The target was 8-oxo-dGTP diphosphatase from Bacillota, possibly a single domain of the protein.

Target sequence: MIQVAAAIIENVQGKILIARRKEGKSQGGLWEFPGGKIEADETAEECLRRELREEMNIEIDPYEFFGENEHFYGDVHISLIAYKAKFLGGEMKLVDHDDYEWVSLNQLNEFVFAPADVKFVEILLLLMR

Starting minibinder, 69 residues: MLKNLTEEEMEEVIRKAGKRIANFPRAFVGDYYYYRENGYSEEETGEILSDMTRSFIKQMEMFLEANVF

Here is the predicted structure of the unmutated complex.
Amino acid sequence: MIQVAAAIIENVQGKILIARRKEGKSQGGLWEFPGGKIEADETAEECLRRELREEMNIEIDPYEFFGENEHFYGDVHISLIAYKAKFLGGEMKLVDHDDYEWVSLNQLNEFVFAPADVKFVEILLLLMR
Amino acid sequence: MLKNLTEEEMEEVIRKAGKRIANFPRAFVGDYYYYRENGYSEEETGEILSDMTRSFIKQMEMFLEANVF
Repeated sequence: MIQVAAAIIENVQGKILIARRKEGKSQGGLWEFPGGKIEADETAEECLRRELREEMNIEIDPYEFFGENEHFYGDVHISLIAYKAKFLGGEMKLVDHDDYEWVSLNQLNEFVFAPADVKFVEILLLLMR
Repeated sequence: MLKNLTEEEMEEVIRKAGKRIANFPRAFVGDYYYYRENGYSEEETGEILSDMTRSFIKQMEMFLEANVF
């Protein structure tokens, strides 16, 4: 089982960061909450801080566990662990994504997400009700 | 119950969503090559693509639900 962390990052306007996976990667062209594979001896929060610096050149504060979703790509078992996070700053520079948007909650259903992320989109949309 | 949007508001939402949805066929084809090139069989790749397609359908249902209620 591969553990992957994802950050539901909110800015001061209450908008959430989503990013589109680059063509040539698995699920290229689909949207996701940014994050990455949790490495040995790091927490999900440490992973998210590291990955967001590496992938997007931004600083975040992961402060609250949001949820976990297990997903299978064939026989590869992934555990996607989501944290709520605050955007702290930085100048956006994309490495493995080809687009990003800051969106309000009610805009999330306008995007097609990678399968593993859909559970979190669904939960976020329900919380808006 | 349908949301109380003007025709212009509804057309803009549909246009934005439609533009973003148009990426799905490319994601589908891209994943075919990605998994095949990374050692997955035709059968394993087909299962992944089927799951991806079911996820897409679910997401379209979620979009409809948000705009119908």

The site comprised target R20, the stretches E23 to W31 and H71 to D75, and a helix and loop surface between N109 and L125. The binder's first helix lay mainly along E23 to L30, and its second faced the other two regions. All structures and binding effects were predicted computationally, and none was measured.

## Candidate 1: Q59M

Binder Q59, in helix 2, rested against target V112, F113 and V118 and hydrogen-bonded to the F113 backbone. With methionine, computed binding went down. M59 touched target N109 and V118, giving up V112 and F113, which suggested a poorer fit despite new contacts from binder M62 and F63. Q59 was kept.

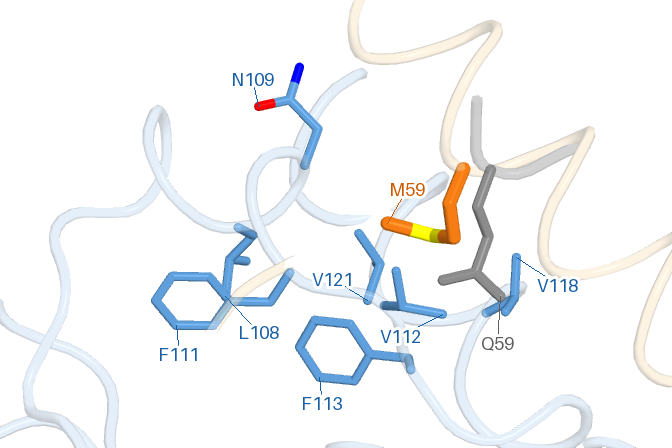
Q59M near target N109, V112, F113 and V118, with the old side chain gray, the new one orange and target residues blue. The close-ups each come from a single predicted structure, whose polar contacts are dashed; the text goes by what most predictions agree on, which may be fewer bonds.

## Candidate 2: A22R

Binder A22, in helix 1, had no lasting contact with the target. The change was predicted to be tolerated, without benefit, and was not adopted. Arginine found no partner either.

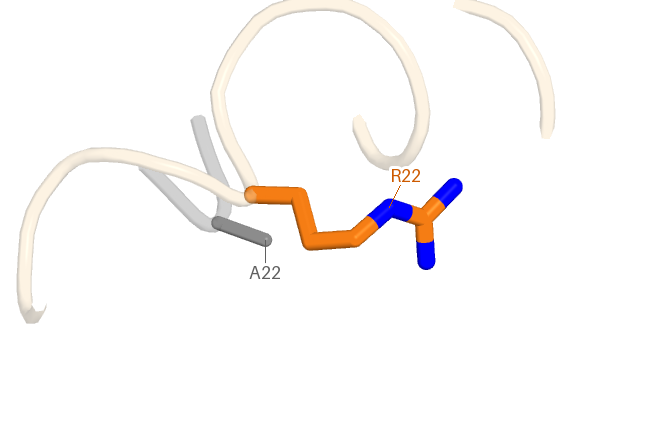
A22R, with no target residue close enough to show.

## Candidate 3: Q59S

Serine replaced the binder glutamine that reached target V112, F113 and V118. This candidate ranked far worse and was dropped. No reliable bound arrangement emerged; serine was perhaps too short to fill the space.

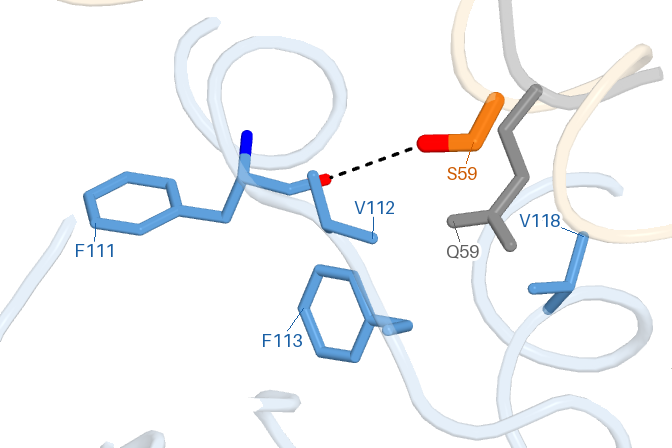
Q59S beside target F111, V112, F113 and V118.

## Candidate 4: Q59F

The same glutamine, bonded to the target F113 backbone, became phenylalanine. The change was computed to be strongly unfavorable, so Q59 stayed. The binder could not be placed with confidence, possibly because the rigid ring was too bulky here.

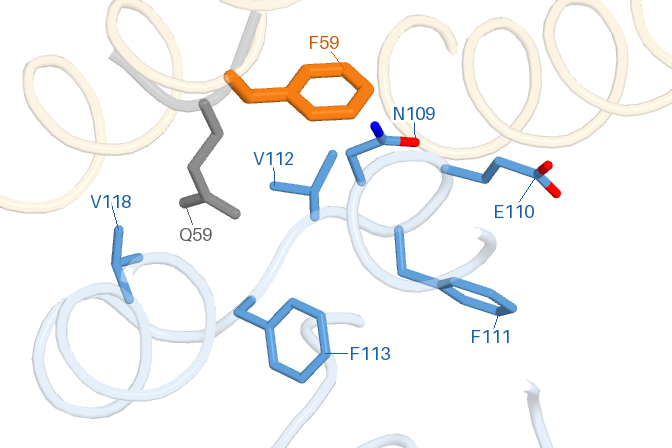
Q59F overlaid on the earlier pose, near target N109 to F113 and V118.

## Candidate 5: D31S

In helix 1, binder D31 touched target Q27 and hydrogen-bonded to its backbone. Serine was predicted to improve binding and entered the working design. S31 only grazed target Q27 and G28, but binder Y35 gained hydrogen bonds to target S26 and Q27. A smaller, uncharged residue may have let that tyrosine settle against the loop.

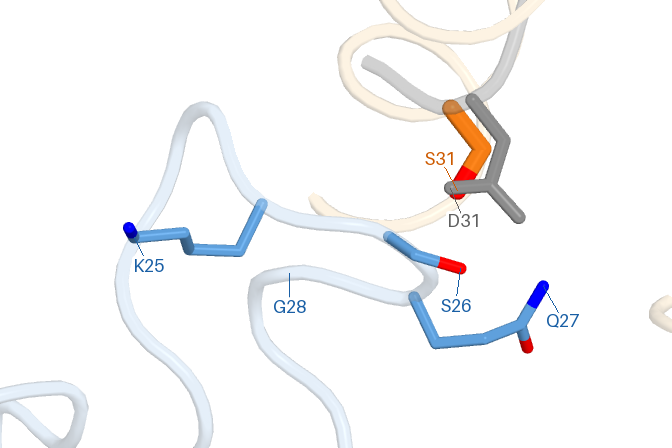
D31S beside the target loop from K25 to G28.

## Candidate 6: R20W, D51P, Q59E

Binder R20 lay along target N109 to V112, hydrogen-bonding to the N109 and F111 backbones; binder D51 and Q59 bonded to target H71 and F113, respectively. The combination was predicted to be severely damaging and was discarded. Without a dependable complex, no single cause could be identified, although proline may have disrupted helix 2.

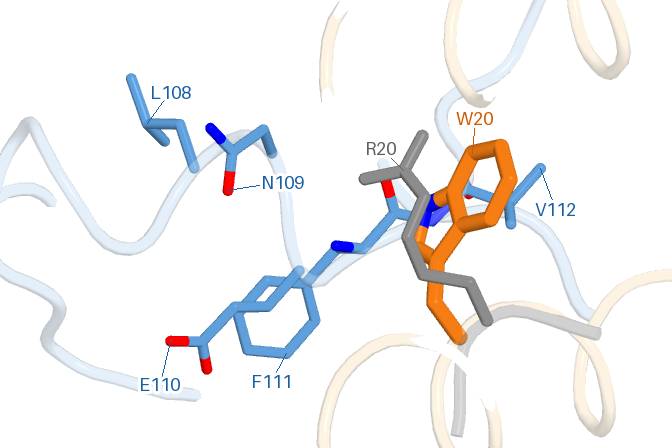
R20W overlaid on the earlier pose, beside target L108 to V112.

## Candidate 7: R20E, N23Y, R26P

In helix 1, binder R20 contacted target N109 to V112, N23 brushed target R20 and W31, and R26 formed a salt bridge with target E23. The candidate ranked worse and was set aside. Binder E20 hydrogen-bonded to target W31 and the V112 backbone, and Y23 to target R20, but the salt bridge vanished. That loss, or helix strain from proline, may have outweighed the new bonds.

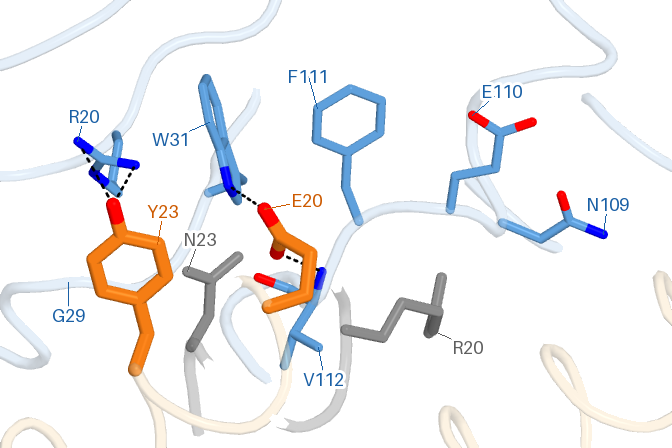
R20E and N23Y near target R20, W31, F111 and V112.

## Candidate 8: Y34Q, E44G, D51S

Binder Y34 leaned on target K25 and S26, E44 sat near the similarly charged target D75, and D51 bonded to target H71. Computed binding fell sharply, and the working design stood. No trustworthy placement was found. Losing aromatic packing and a hydrogen bond while loosening helix 2 with glycine could all have contributed.

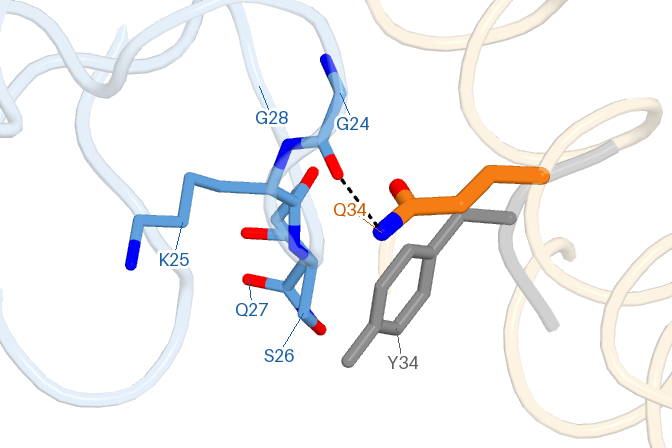
Y34Q beside target G24 to G28.

## Candidate 9: V13I, R20M, E61A

Of these binder residues, only R20 steadily engaged the target, along N109 to V112; V13 lay in helix 1 and E61 in helix 2. Together the changes were computed to be strongly favorable, and all were carried forward. M20 nestled against target E110 and V112 without arginine's backbone bonds, while binder M52 gained contact with target L30, and F63 with target E110. Nonpolar packing by methionine was a plausible reason, but the other changes could have helped through the fold.

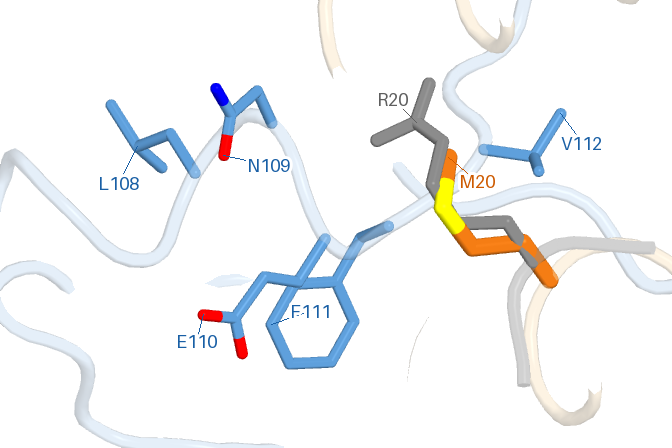
R20M beside target L108 to V112.

## Candidate 10: E47R

Binder E47, in helix 2, had no regular target partner. Arginine left computed binding essentially unchanged and was not retained. R47 did form a salt bridge with target D75, perhaps too exposed to water to add much.

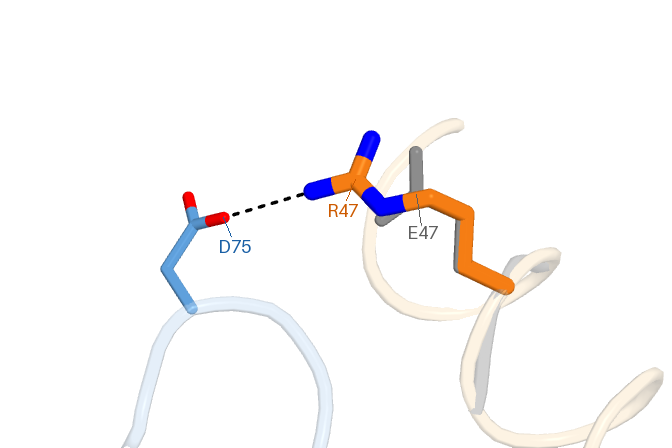
E47R with target D75.

## Candidate 11: P25S, Y40I, S50A

Binder loop residue Y40 skimmed target Y73 and V76, while P25 in helix 1 and S50 in helix 2 made no persistent contact. The set was predicted to be advantageous and joined the working design. None of the new residues steadily touched the target, but binder Y34 reached target G24, and E44 bonded to the target D75 backbone. The benefit was probably indirect, perhaps from more regular helices.

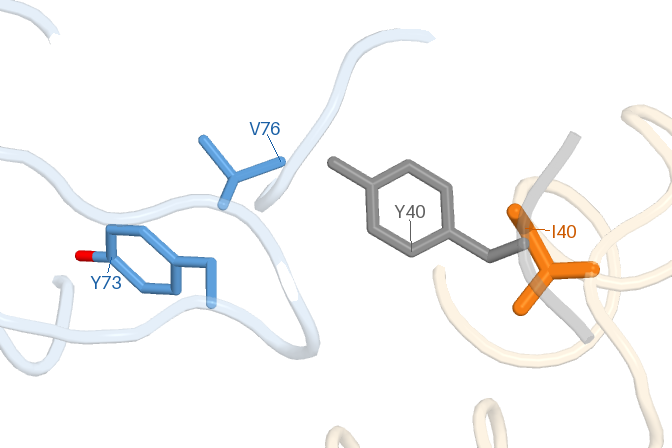
Y40I near target Y73 and V76.

## Candidate 12: Q59S

In the updated working design, binder Q59 still met target V112, F113 and V118. Serine was predicted to impair binding and was rejected. S59 made only glancing contacts, and binder K58 lost its salt bridge to target E122, again suggesting that serine lacked the necessary reach.

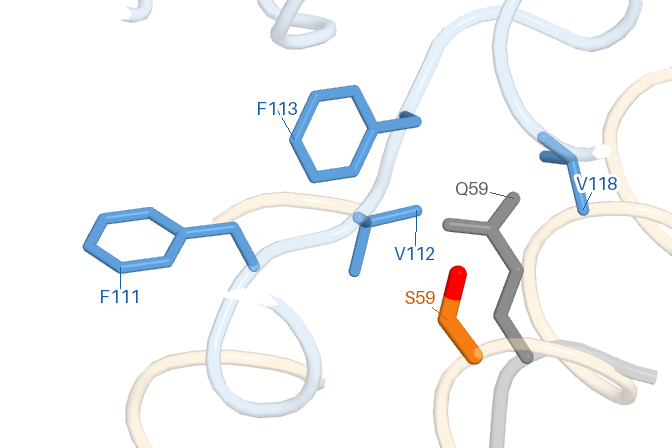
Q59S near target F111, V112, F113 and V118.

## Candidate 13: M20D, K58R, Q59F

Binder M20 touched target E110 and V112, K58 paired with target E122, and Q59 bonded to the target F113 backbone. The trio ranked far worse and was abandoned. Its bound position was uncertain. Q59F had been unfavorable alone, and aspartate near target E110 may have added repulsion.

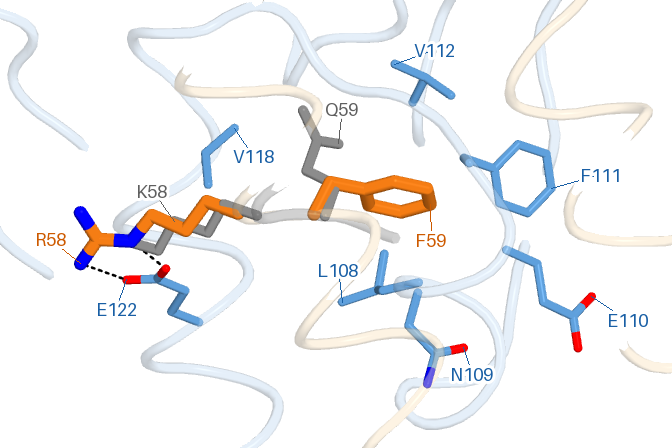
Q59F and K58R near target V112, V118 and E122.

## Candidate 14: Q59I

Isoleucine replaced binder Q59 at target V112, F113 and V118. It was predicted to be tolerated, ranking about level, and glutamine remained. I59 sat against target N109, V118 and V121, while binder N23 gained a hydrogen bond to target W31. Compact, branched packing apparently offset the lost F113 backbone bond, as methionine had not in the starting design.

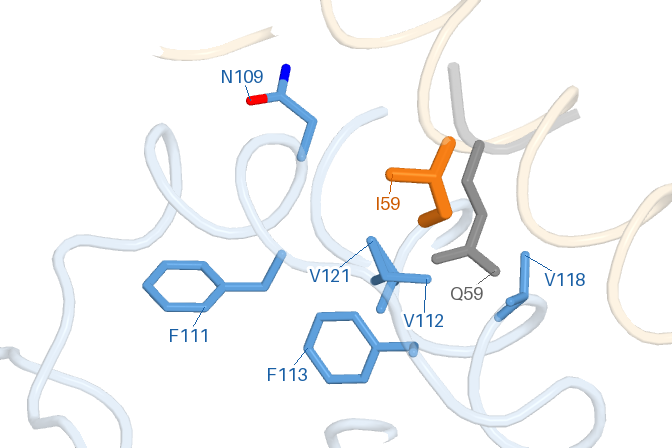
Q59I among target N109, F113, V118 and V121.

## Candidate 15: N23D, I48V, F56K

Binder N23 bonded to the target G29 backbone; in helix 2, I48 covered target Y73 and G74, and F56 met target V112. Computed binding went down, and nothing was kept. D23 lost the bond, V48 made only faint contact, and K56 put a charged side chain against nonpolar target V112. Any of these could have been responsible.

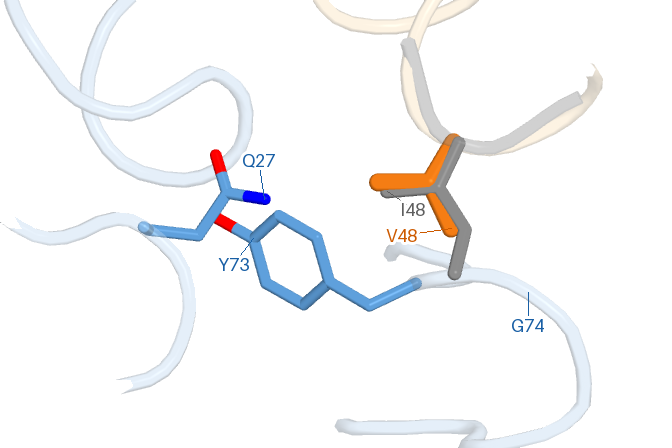
I48V near target Q27, Y73 and G74.

## Candidate 16: D51M, S55Y, F56V

Along helix 2, binder D51, S55 and F56 contacted target H71, P115 and V112, respectively. The changes were predicted to impair binding greatly and were discarded. M51 and Y55 both pressed against target H71 and P115, and V56 still touched target V112. The extra bulk may have crowded the surface, and the hydrogen bond to H71 was gone.

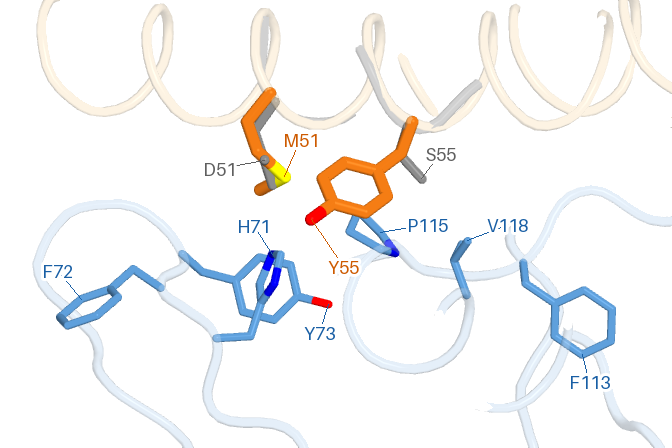
D51M and S55Y near target H71, Y73, P115 and V118.

## Candidate 17: K19R

Binder K19, in helix 1, made no sustained target contact. The candidate ranked about the same, so lysine stayed. Arginine preserved the charge and likewise lacked a partner.

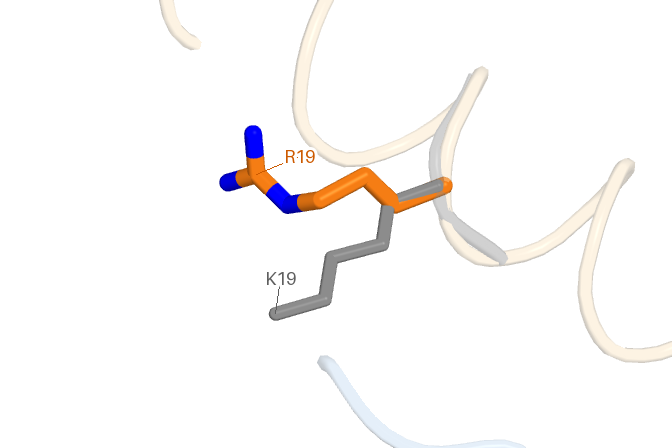
K19R, with no target residue within drawing distance.

## Candidate 18: R26V, A27T, F63M

Binder R26 lay near the positive target R20, A27 fitted against target G29 and L30, and F63 against target N109 and E110. This set was computed to be highly unfavorable and was not adopted. V26 scarcely reached target E23, T27 bonded to the target G28 backbone but lost G29, and M63 retained only target N109. Crowding at binder position 27 or loss of the aromatic ring might explain the result.

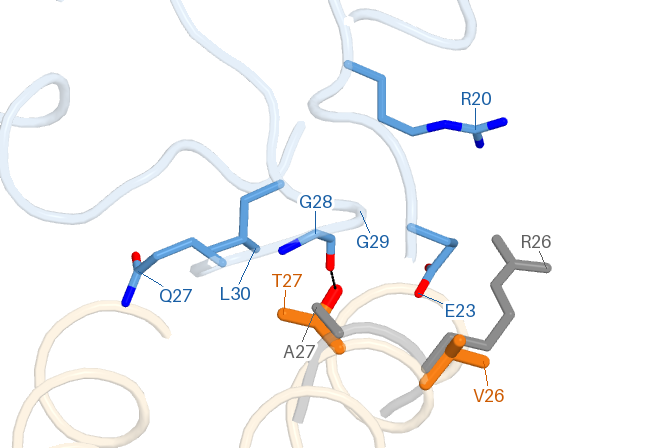
A27T and R26V near target R20, E23, G28 and L30.

## Candidate 19: F24R

Binder F24, in helix 1, lightly brushed target V112. Arginine ranked worse and was rejected. R24 had no stable target contact, so the interface explained little; phenylalanine may have supported the binder's own core.

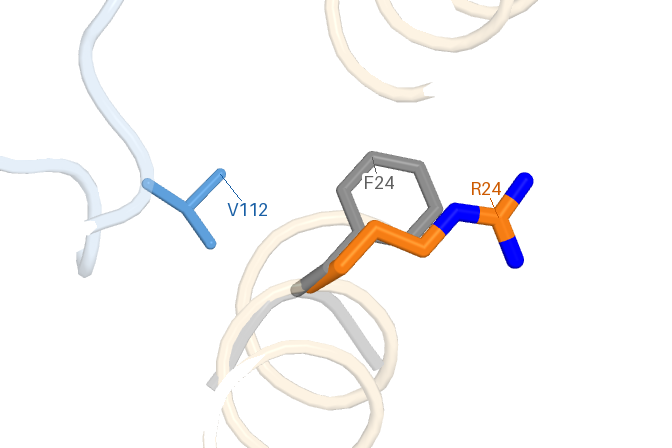
F24R near target V112.

## The final design and what the target favored

Candidate 11 was the best overall and ranked far better than the start, carrying V13I, R20M, P25S, D31S, Y40I, S50A and E61A. Its interface was predicted with confidence.

Final sequence: MLKNLTEEEMEEIIRKAGKMIANFSRAFVGSYYYYRENGISEEETGEILADMTRSFIKQMAMFLEANVF

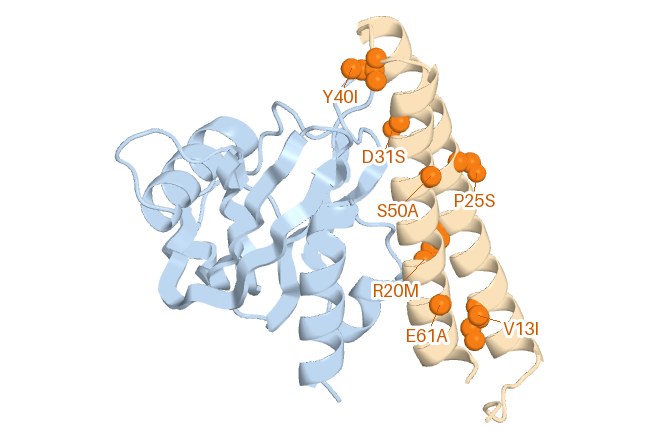
The final complex, with the target pale blue, the binder pale orange and side chains that differ from the start as orange spheres.

The predictions favored nonpolar binder side chains, M20, F56 and F63, around target N109 to V112. Binder position 59 suited glutamine, which bonded to the target F113 backbone, or isoleucine, which packed differently; serine, methionine and phenylalanine were each unfavorable. Along target G24 to L30, the favored binder had serine rather than aspartate at 31, a small A27, hydrogen-bonding N23, and tyrosines at 34 and 35. On helix 2, binder I48 packed against target Y73, D51 bonded to target H71, a small S55 met target P115, and K58 paired with target E122.

The predictions argued against arginine at binder position 24, and against combinations that put proline into a helix, acidic residues at 20, lysine at 56 or bulk at 51 and 55. Apart from positions 24, 31 and 59, these preferences rested on modelled contacts and grouped changes. An added salt bridge or hydrogen bond did not by itself ensure better computed binding.